# Mutations in a minibinder against an HPt domain-containing protein

The binder covered a mostly helical surface of its target, an HPt domain-containing protein from a BD1-7 clade bacterium. On this surface, nonpolar side chains lay among polar and acidic ones. The binder was a helical minibinder of 84 residues. Binding was never measured, and all structures and outcomes described here were computational predictions.

Target sequence: MTQPTVDDLALKELRAIMGEDFQLLVDTFVQDSQVRIESIKQAIEGLDAEALRVAAHSFKGSALNLSAGKLTELCRQLEQKGRDGTLEGAAQILMDIRTEYDAVRAHLRAE

Starting binder sequence: SEEEEERRKFSEALEFIIRKAEGNEPIDPKLFIALLRRLRKLAGGDEEIKREVEEIIELLERNEDGDEVREEILERLRRIRRRQ

Predicted starting complex, target first:
Amino acid sequence: MTQPTVDDLALKELRAIMGEDFQLLVDTFVQDSQVRIESIKQAIEGLDAEALRVAAHSFKGSALNLSAGKLTELCRQLEQKGRDGTLEGAAQILMDIRTEYDAVRAHLRAE
Amino acid sequence: SEEEEERRKFSEALEFIIRKAEGNEPIDPKLFIALLRRLRKLAGGDEEIKREVEEIIELLERNEDGDEVREEILERLRRIRRRQ
């Protein structure tokens, strides 16, 4: 069973709360996500497991705030690798994160 | 009425933000600030509540790690809730 890109019921609640300010929230998420993806990339290239943990932890929080379940799980996996002190498999998870982030962004913008 | 609906939206937004802050996941300061700015708008003409919400925003602006101020944010949000 695959997780949805975003929980639509949770998203409906968020839209109702934010009203006309919803796209500003999406803009903030997009800008921050691009920075966090770059931080993860740099941590992997620098073999810096603690930097990986920190960046993945932050991105996980942002994804959870938007109810982006798949993105949250991918970030959790990277966070765990950082806690374990390993970069093994991290590059593939980052590729999966880029793909899922694109889907999340498209979903949030389409509404 | 429009005033009753705005109070309802404020209460719903406040509860939503409290639930997010009570979670175990990291508080993203910029996303939380966006939520709090919306809450401030929904406070309408209640200048005391607007000032209290602004103080929470200032805490997040001063702290790159929102988790370090989680408990203070919750205390302040719960205080606002109690005055509803």

The starting design engaged the target through helix 1, helix 2 and the loop between them. Each candidate was made from, and compared with, the best design up to that point, called the reference. Residues belong to the binder unless identified as the target's.

## 1. A13I/E25Y

The A13I/E25Y candidate was predicted to bind far less tightly than the starting design, which remained the reference. In helix 1, I13 rested against target I17, which alanine had only grazed, while loop residue Y25 lay against target L64 as glutamate had. D28 lost its hydrogen bond to target S62, and I13's added contact came alongside a loss of packing between L31 and target T28. The effects of the two mutations could not be separated.

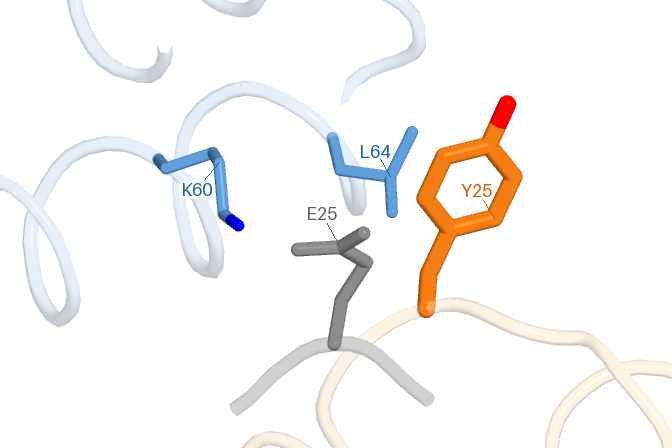
E25Y is shown with target K60 and L64, with the old side chain in gray, the new one in orange and target residues in blue. Only one of the repeated predictions is pictured each time, with dashes for its possible hydrogen bonds; only those that persist from model to model count as bonds in the text.

## 2. E12R/L31I

E12R/L31I made for a better predicted binder and became the reference. In helix 2, I31 kept leucine's contacts with target L25, T28 and F29 but exchanged target S62 for N65. Position 12 in helix 1 remained peripheral, and K41 gained a salt bridge with target E20. The β-branched isoleucine may have fitted this partly nonpolar patch better, although neither mutation was tested alone.

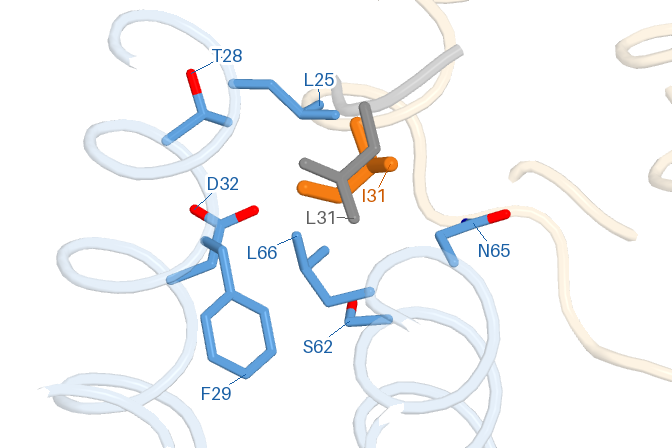
L31I is shown with target L25, T28, F29, S62 and N65.

## 3. L42K

Against the reference, L42K was predicted to lose on binding, and it was discarded. The lysine in helix 2 leaned on target I17, which leucine had scarcely reached. However, I31 lost contact with target F29, and R38 lost its salt bridge with target E20. These disturbances may have outweighed the contacts gained.

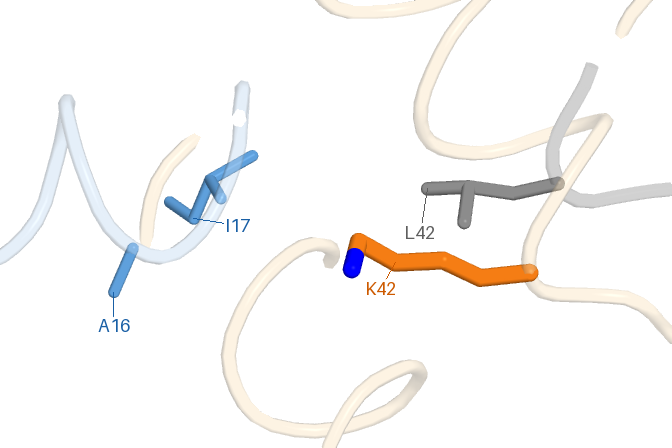
L42K is shown with target A16 and I17.

## 4. N24M

N24M was expected to leave the binder about as able to bind, and was not retained. The loop asparagine had only brushed target H57, and methionine found no stable partner, suggesting that this position contributed little.

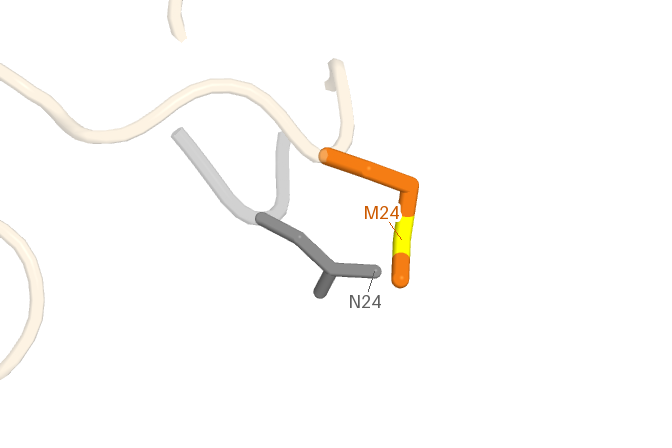
N24M is shown, with no target residue near enough to be drawn.

## 5. L42Y/D67S

Predicted affinity for L42Y/D67S went down, so the reference stood. Y42 formed a hydrogen bond to the backbone of target I17, while S67 in helix 4 gave up a faint contact with target H57. K41 lost its salt bridge with target D21. As with L42K, I31 lost contact with target F29, suggesting that replacing L42 unsettled the seating of helix 2.

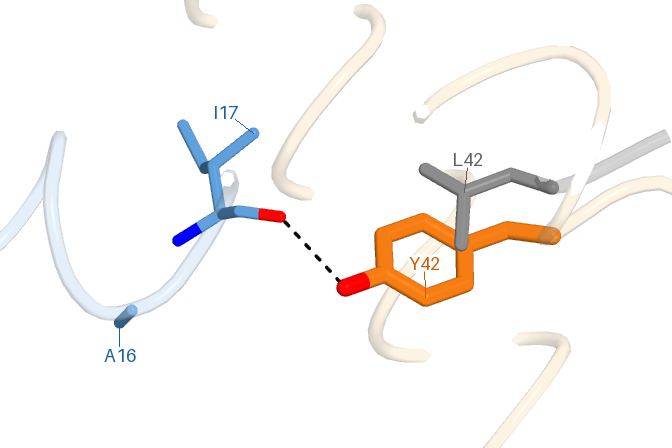
L42Y is shown with target A16 and I17.

## 6. A34N

With A34N, binding was predicted to be better, and this candidate became the reference. The small alanine in helix 2 had hardly reached target M18, L25 and T28. Asparagine packed against target L25 and hydrogen-bonded to target T28. Its amide probably suited a spot where a threonine hydroxyl adjoined nonpolar surface.

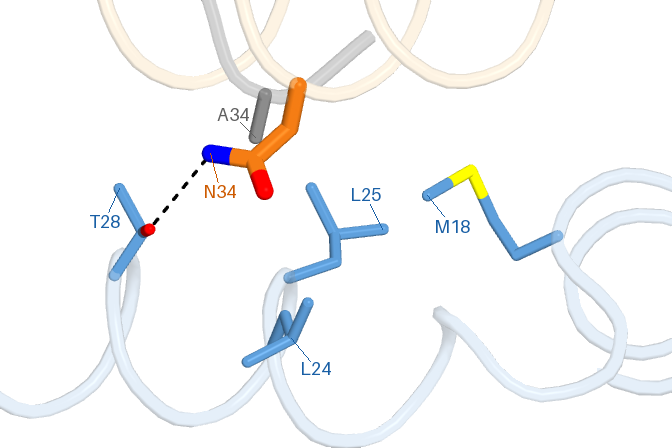
A34N is shown with target M18, L24, L25 and T28.

## 7. D28S/F32W/L35F

The D28S/F32W/L35F candidate was predicted to bind more tightly than the reference and replaced it. In the loop, D28 had paired with target R36 but also sat near the like charge of target D32, whereas neutral S28 hydrogen-bonded to target S62. In helix 2, F35 packed against target L14, M18, L25 and N65, where leucine had made only glancing contacts. W32, like phenylalanine, merely skimmed target N65. Fuller packing and relief of repulsion were both plausible causes, but neither was isolated.

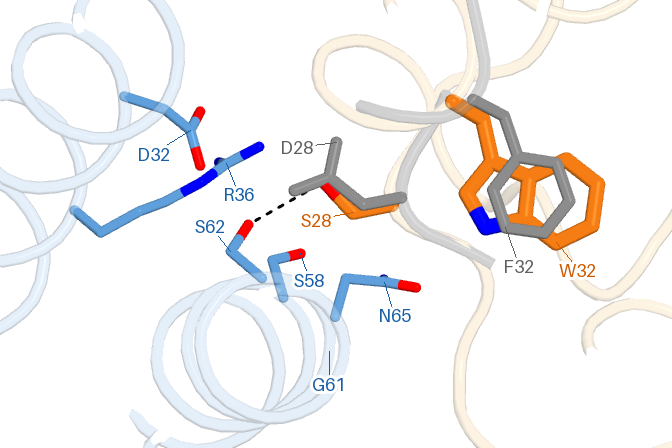
D28S and F32W are shown with target D32, R36, S62 and N65.

## 8. A13G/E25K

A13G/E25K made for a much worse predicted binder and was dropped. Local contacts did little to explain this, since G13 still grazed target I17 and K25 still lay against target L64. Elsewhere, F35 shifted from target L25 to I17, and K41 lost its pairing with target E20. Glycine may have destabilized helix 1, or the loss of E25, shared with candidate 1, may have mattered.

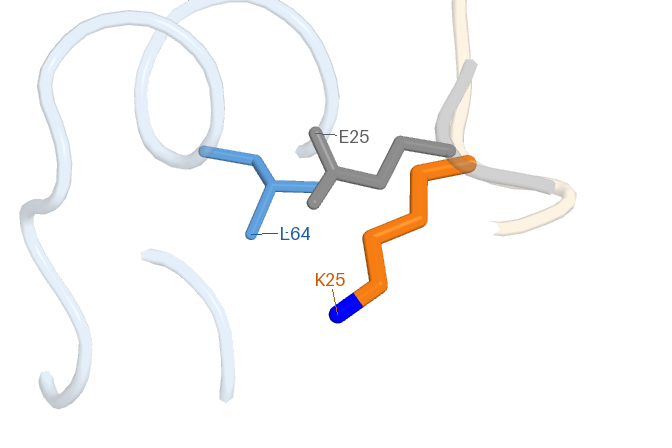
E25K is shown with target L64.

## 9. I31T/N34I/E54Q

Against the reference, I31T/N34I/E54Q lost heavily on predicted binding and was set aside. I31 had contacted target L25, T28, F29, S62, N65 and L66, but the smaller, more polar threonine kept only target L25 and N65. I34 added packing but could not hydrogen-bond to target T28. Position 54 in helix 3 had no lasting target contact before or after, so the helix 2 mutations were the likelier causes.

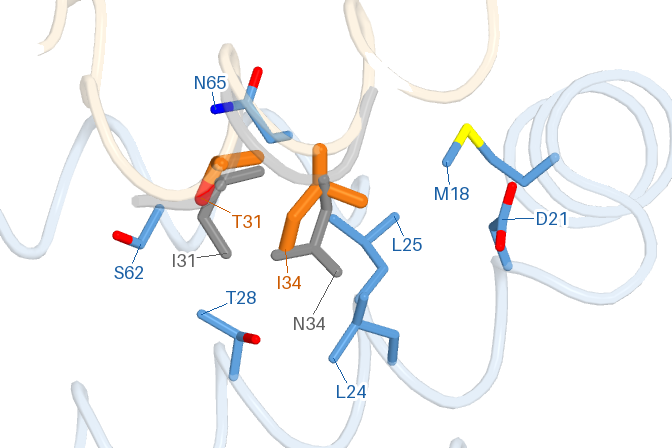
I31T and N34I are shown with target L24, L25, T28, S62 and N65.

## 10. R12Q

R12Q was expected to leave binding essentially unchanged, and the reference was kept. Arginine had rested on target I17, while glutamine touched it only lightly. That contact therefore appeared dispensable.

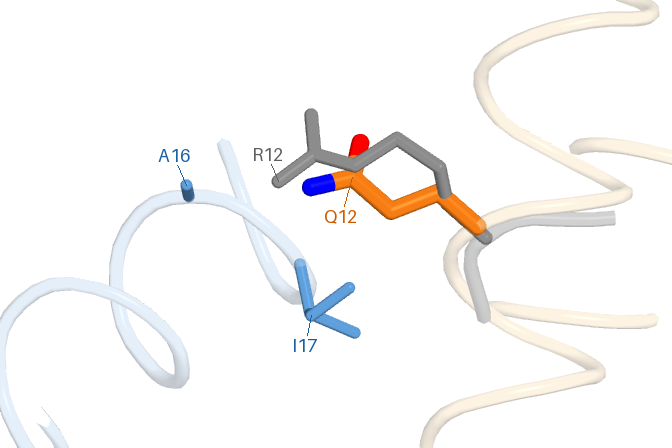
R12Q is shown with target A16 and I17.

## 11. N34R/F35S

Predicted affinity for N34R/F35S fell, and the pair was not carried forward. R34 preserved the hydrogen bond to target T28 and packed against target L24, L25 and T28. Serine reduced the broad contacts of F35 to a light touch on target M18, and R19 lost its salt bridge with target E13. Removal of the aromatic ring was the more plausible cause.

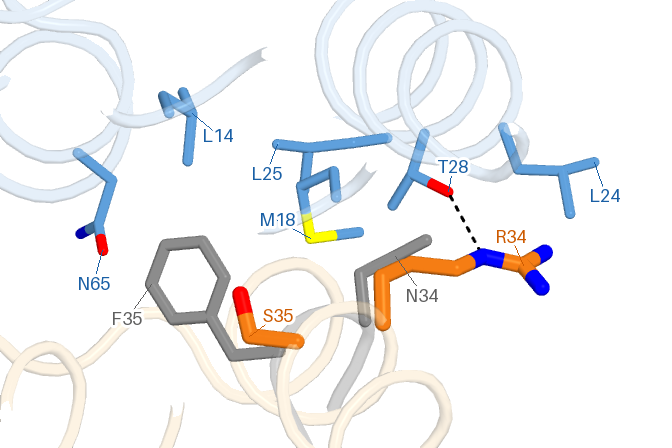
N34R and F35S are shown with target L14, M18, L25, T28 and N65.

## 12. R12A/R38Y/D67N

With R12A/R38Y/D67N, binding was predicted to be far poorer, leaving the reference in place. R38 in helix 2 had hydrogen-bonded to the backbone of target I17 and M18 and formed salt bridges with target E20 and D21. Of these polar contacts, uncharged tyrosine kept only the bond to target I17. A12 withdrew from close contact with target I17, and N67 lacked the hydrogen bond that D67 made to target H57 in this reference. The missing charge beside the acidic pair was a likely contributor.

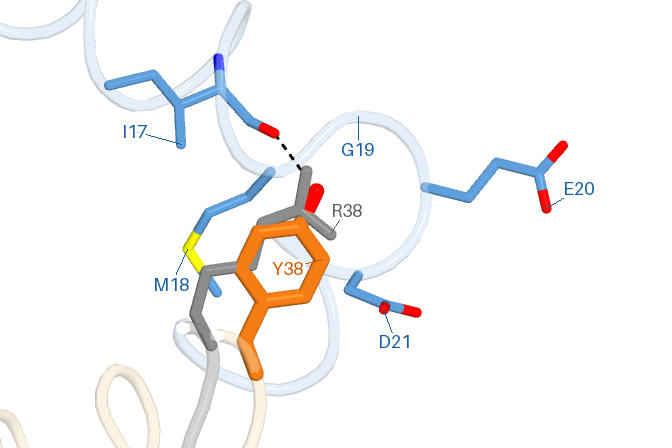
R38Y is shown with target I17, M18, E20 and D21.

## 13. R38W/K41L

The R38W/K41L candidate was predicted to bind far less tightly and was rejected. Both helix 2 positions lost their salt bridges with target E20 and D21, and the binder adopted a different pose, with W38 against target M18, L24, L25 and T28 and L41 against target T28. The basic residues had probably helped to orient the binder in a way that nonpolar bulk could not.

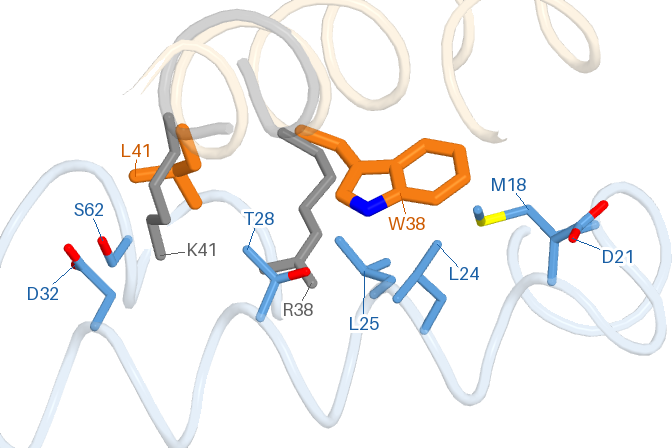
R38W and K41L are shown with target M18, D21, L24, L25 and T28, with the old binder superimposed on the new pose.

## 14. S28T/D67G

S28T/D67G made for a binder of similar predicted strength and was not adopted. T28 retained a hydroxyl and hydrogen-bonded to the backbone of target S62. Glycine removed the hydrogen bond from position 67 to target H57, which suggested that this bond added little.

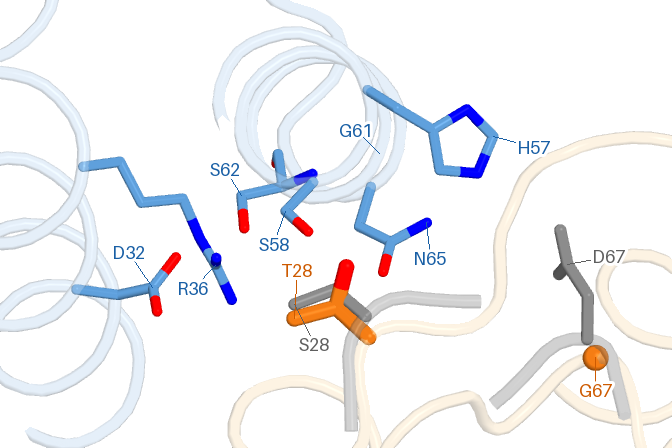
S28T and D67G are shown with target D32, H57, G61 and S62.

## 15. R12N/K30T/N34W

R12N/K30T/N34W roughly tied with the reference on predicted binding and did not replace it. W34 maintained a hydrogen bond to target T28 and extended its packing to target L24, while T30 in helix 2 met target D32. Meanwhile, N12 barely reached target I17, S28 lost its hydrogen bond to target S62, and F35 parted from target L25. Gains and losses may have cancelled.

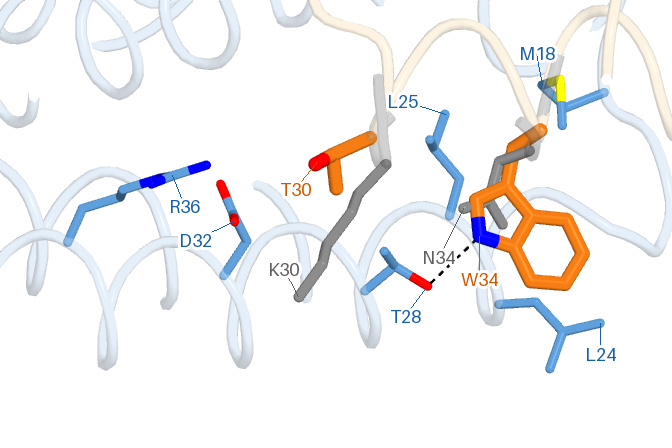
N34W and K30T are shown with target L24, L25, T28 and D32.

## 16. K30Y/R38Y

K30Y/R38Y was expected to leave the binder much less able to bind, and was discarded. Y30 settled against target D32, which lysine had only brushed. Y38 again lacked the salt bridges with target E20 and D21 and the backbone hydrogen bond to target M18. A large decline in a second combination pointed to the loss of R38, although that residue was never mutated alone.

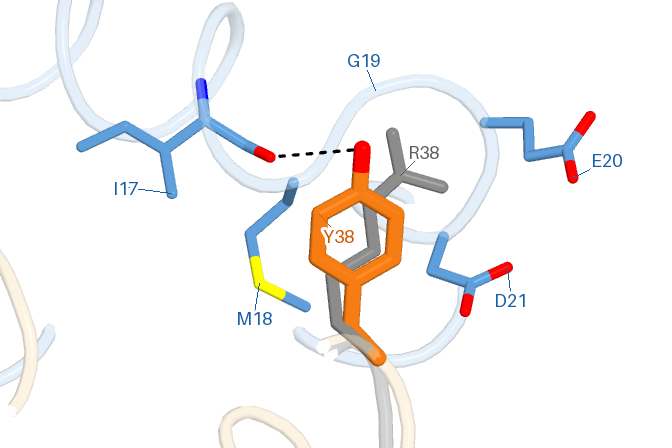
R38Y is shown with target residues I17 through D21.

## 17. K41R

Predicted affinity for K41R stayed about the same, and lysine was retained. Arginine kept the salt bridge with target D21 but not that with target E20. Either positive side chain seemed adequate beside this acidic patch.

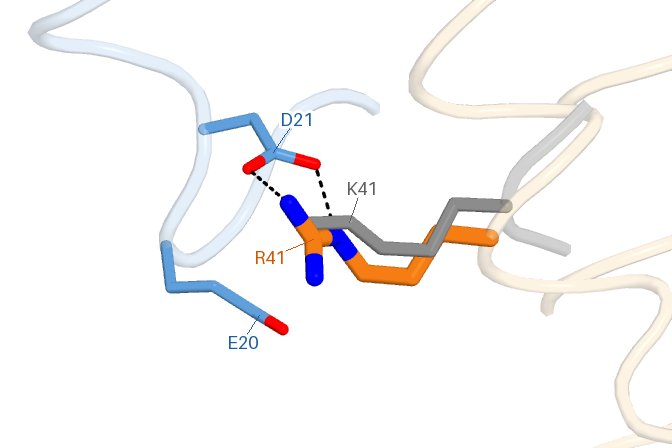
K41R is shown with target E20 and D21.

## 18. R12V

With R12V, binding was predicted to be comparable, and the reference was unchanged. Valine made only slight contact with target I17, against which arginine had packed, and W32 gained a hydrogen bond to target N65. As with R12Q, position 12 appeared to need neither length nor positive charge.

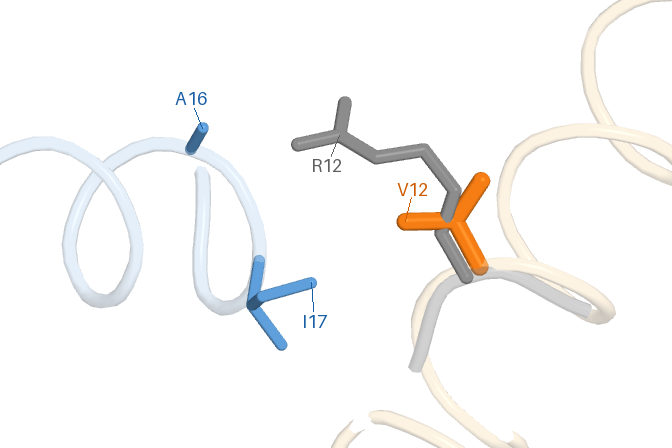
R12V is shown with target A16 and I17.

## 19. S28T

The S28T candidate was predicted to bind about as tightly as the reference and was not kept. Here threonine lost serine's hydrogen bond to target S62 and only skirted the nearby surface, while K20 gained a hydrogen bond to target N65. The bond from position 28 was apparently either minor or replaceable.

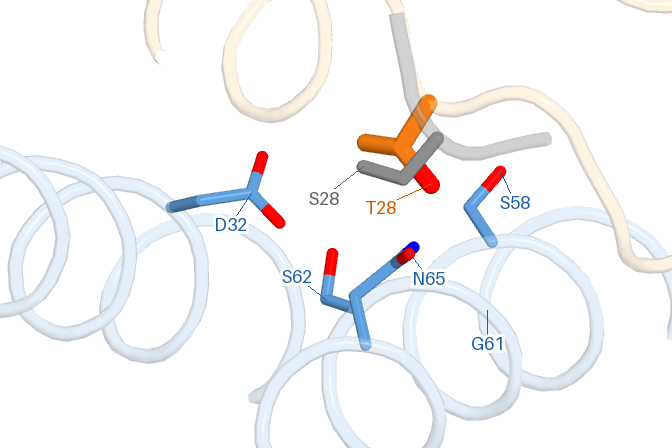
S28T is shown with target D32, S58, G61, S62 and N65.

## Final design and preferences of the target

Candidate 7 was the best design overall. It carried E12R/D28S/L31I/F32W/A34N/L35F and was predicted to bind far better than the starting design.

Final binder sequence: SEEEEERRKFSRALEFIIRKAEGNEPISPKIWINFLRRLRKLAGGDEEIKREVEEIIELLERNEDGDEVREEILERLRRIRRRQ

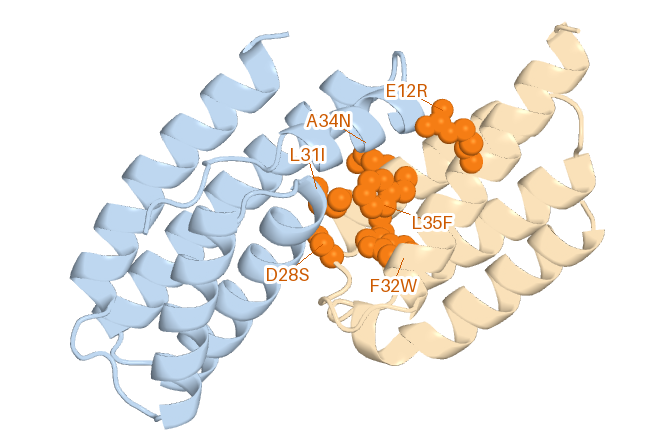
The final complex is shown with the target in pale blue, the binder in pale orange and side chains that differ from the start as orange spheres.

The predictions favored an interface carried mainly by helix 2, although much of the evidence came from combined mutations. Substantial nonpolar side chains, I31 and F35, covered the patch around target L14, M18, L25 and F29. Position 34 favored a side chain able to hydrogen-bond to target T28, such as asparagine. Arginine at 38 and either lysine or arginine at 41 complemented the acidic patch of target E20 and D21. A small, neutral serine or threonine suited position 28, near target D32. F16, R19 and P26 supplied further contacts but were never varied, while positions 12 and 24, and probably 67, tolerated change.

The predictions disfavored small polar residues at 31 or 35, uncharged aromatics in place of R38, lysine or tyrosine at 42, and joint replacement of A13 and E25. Overall, they favored a binder that filled the target's nonpolar patch while holding positive charge against its acidic edge.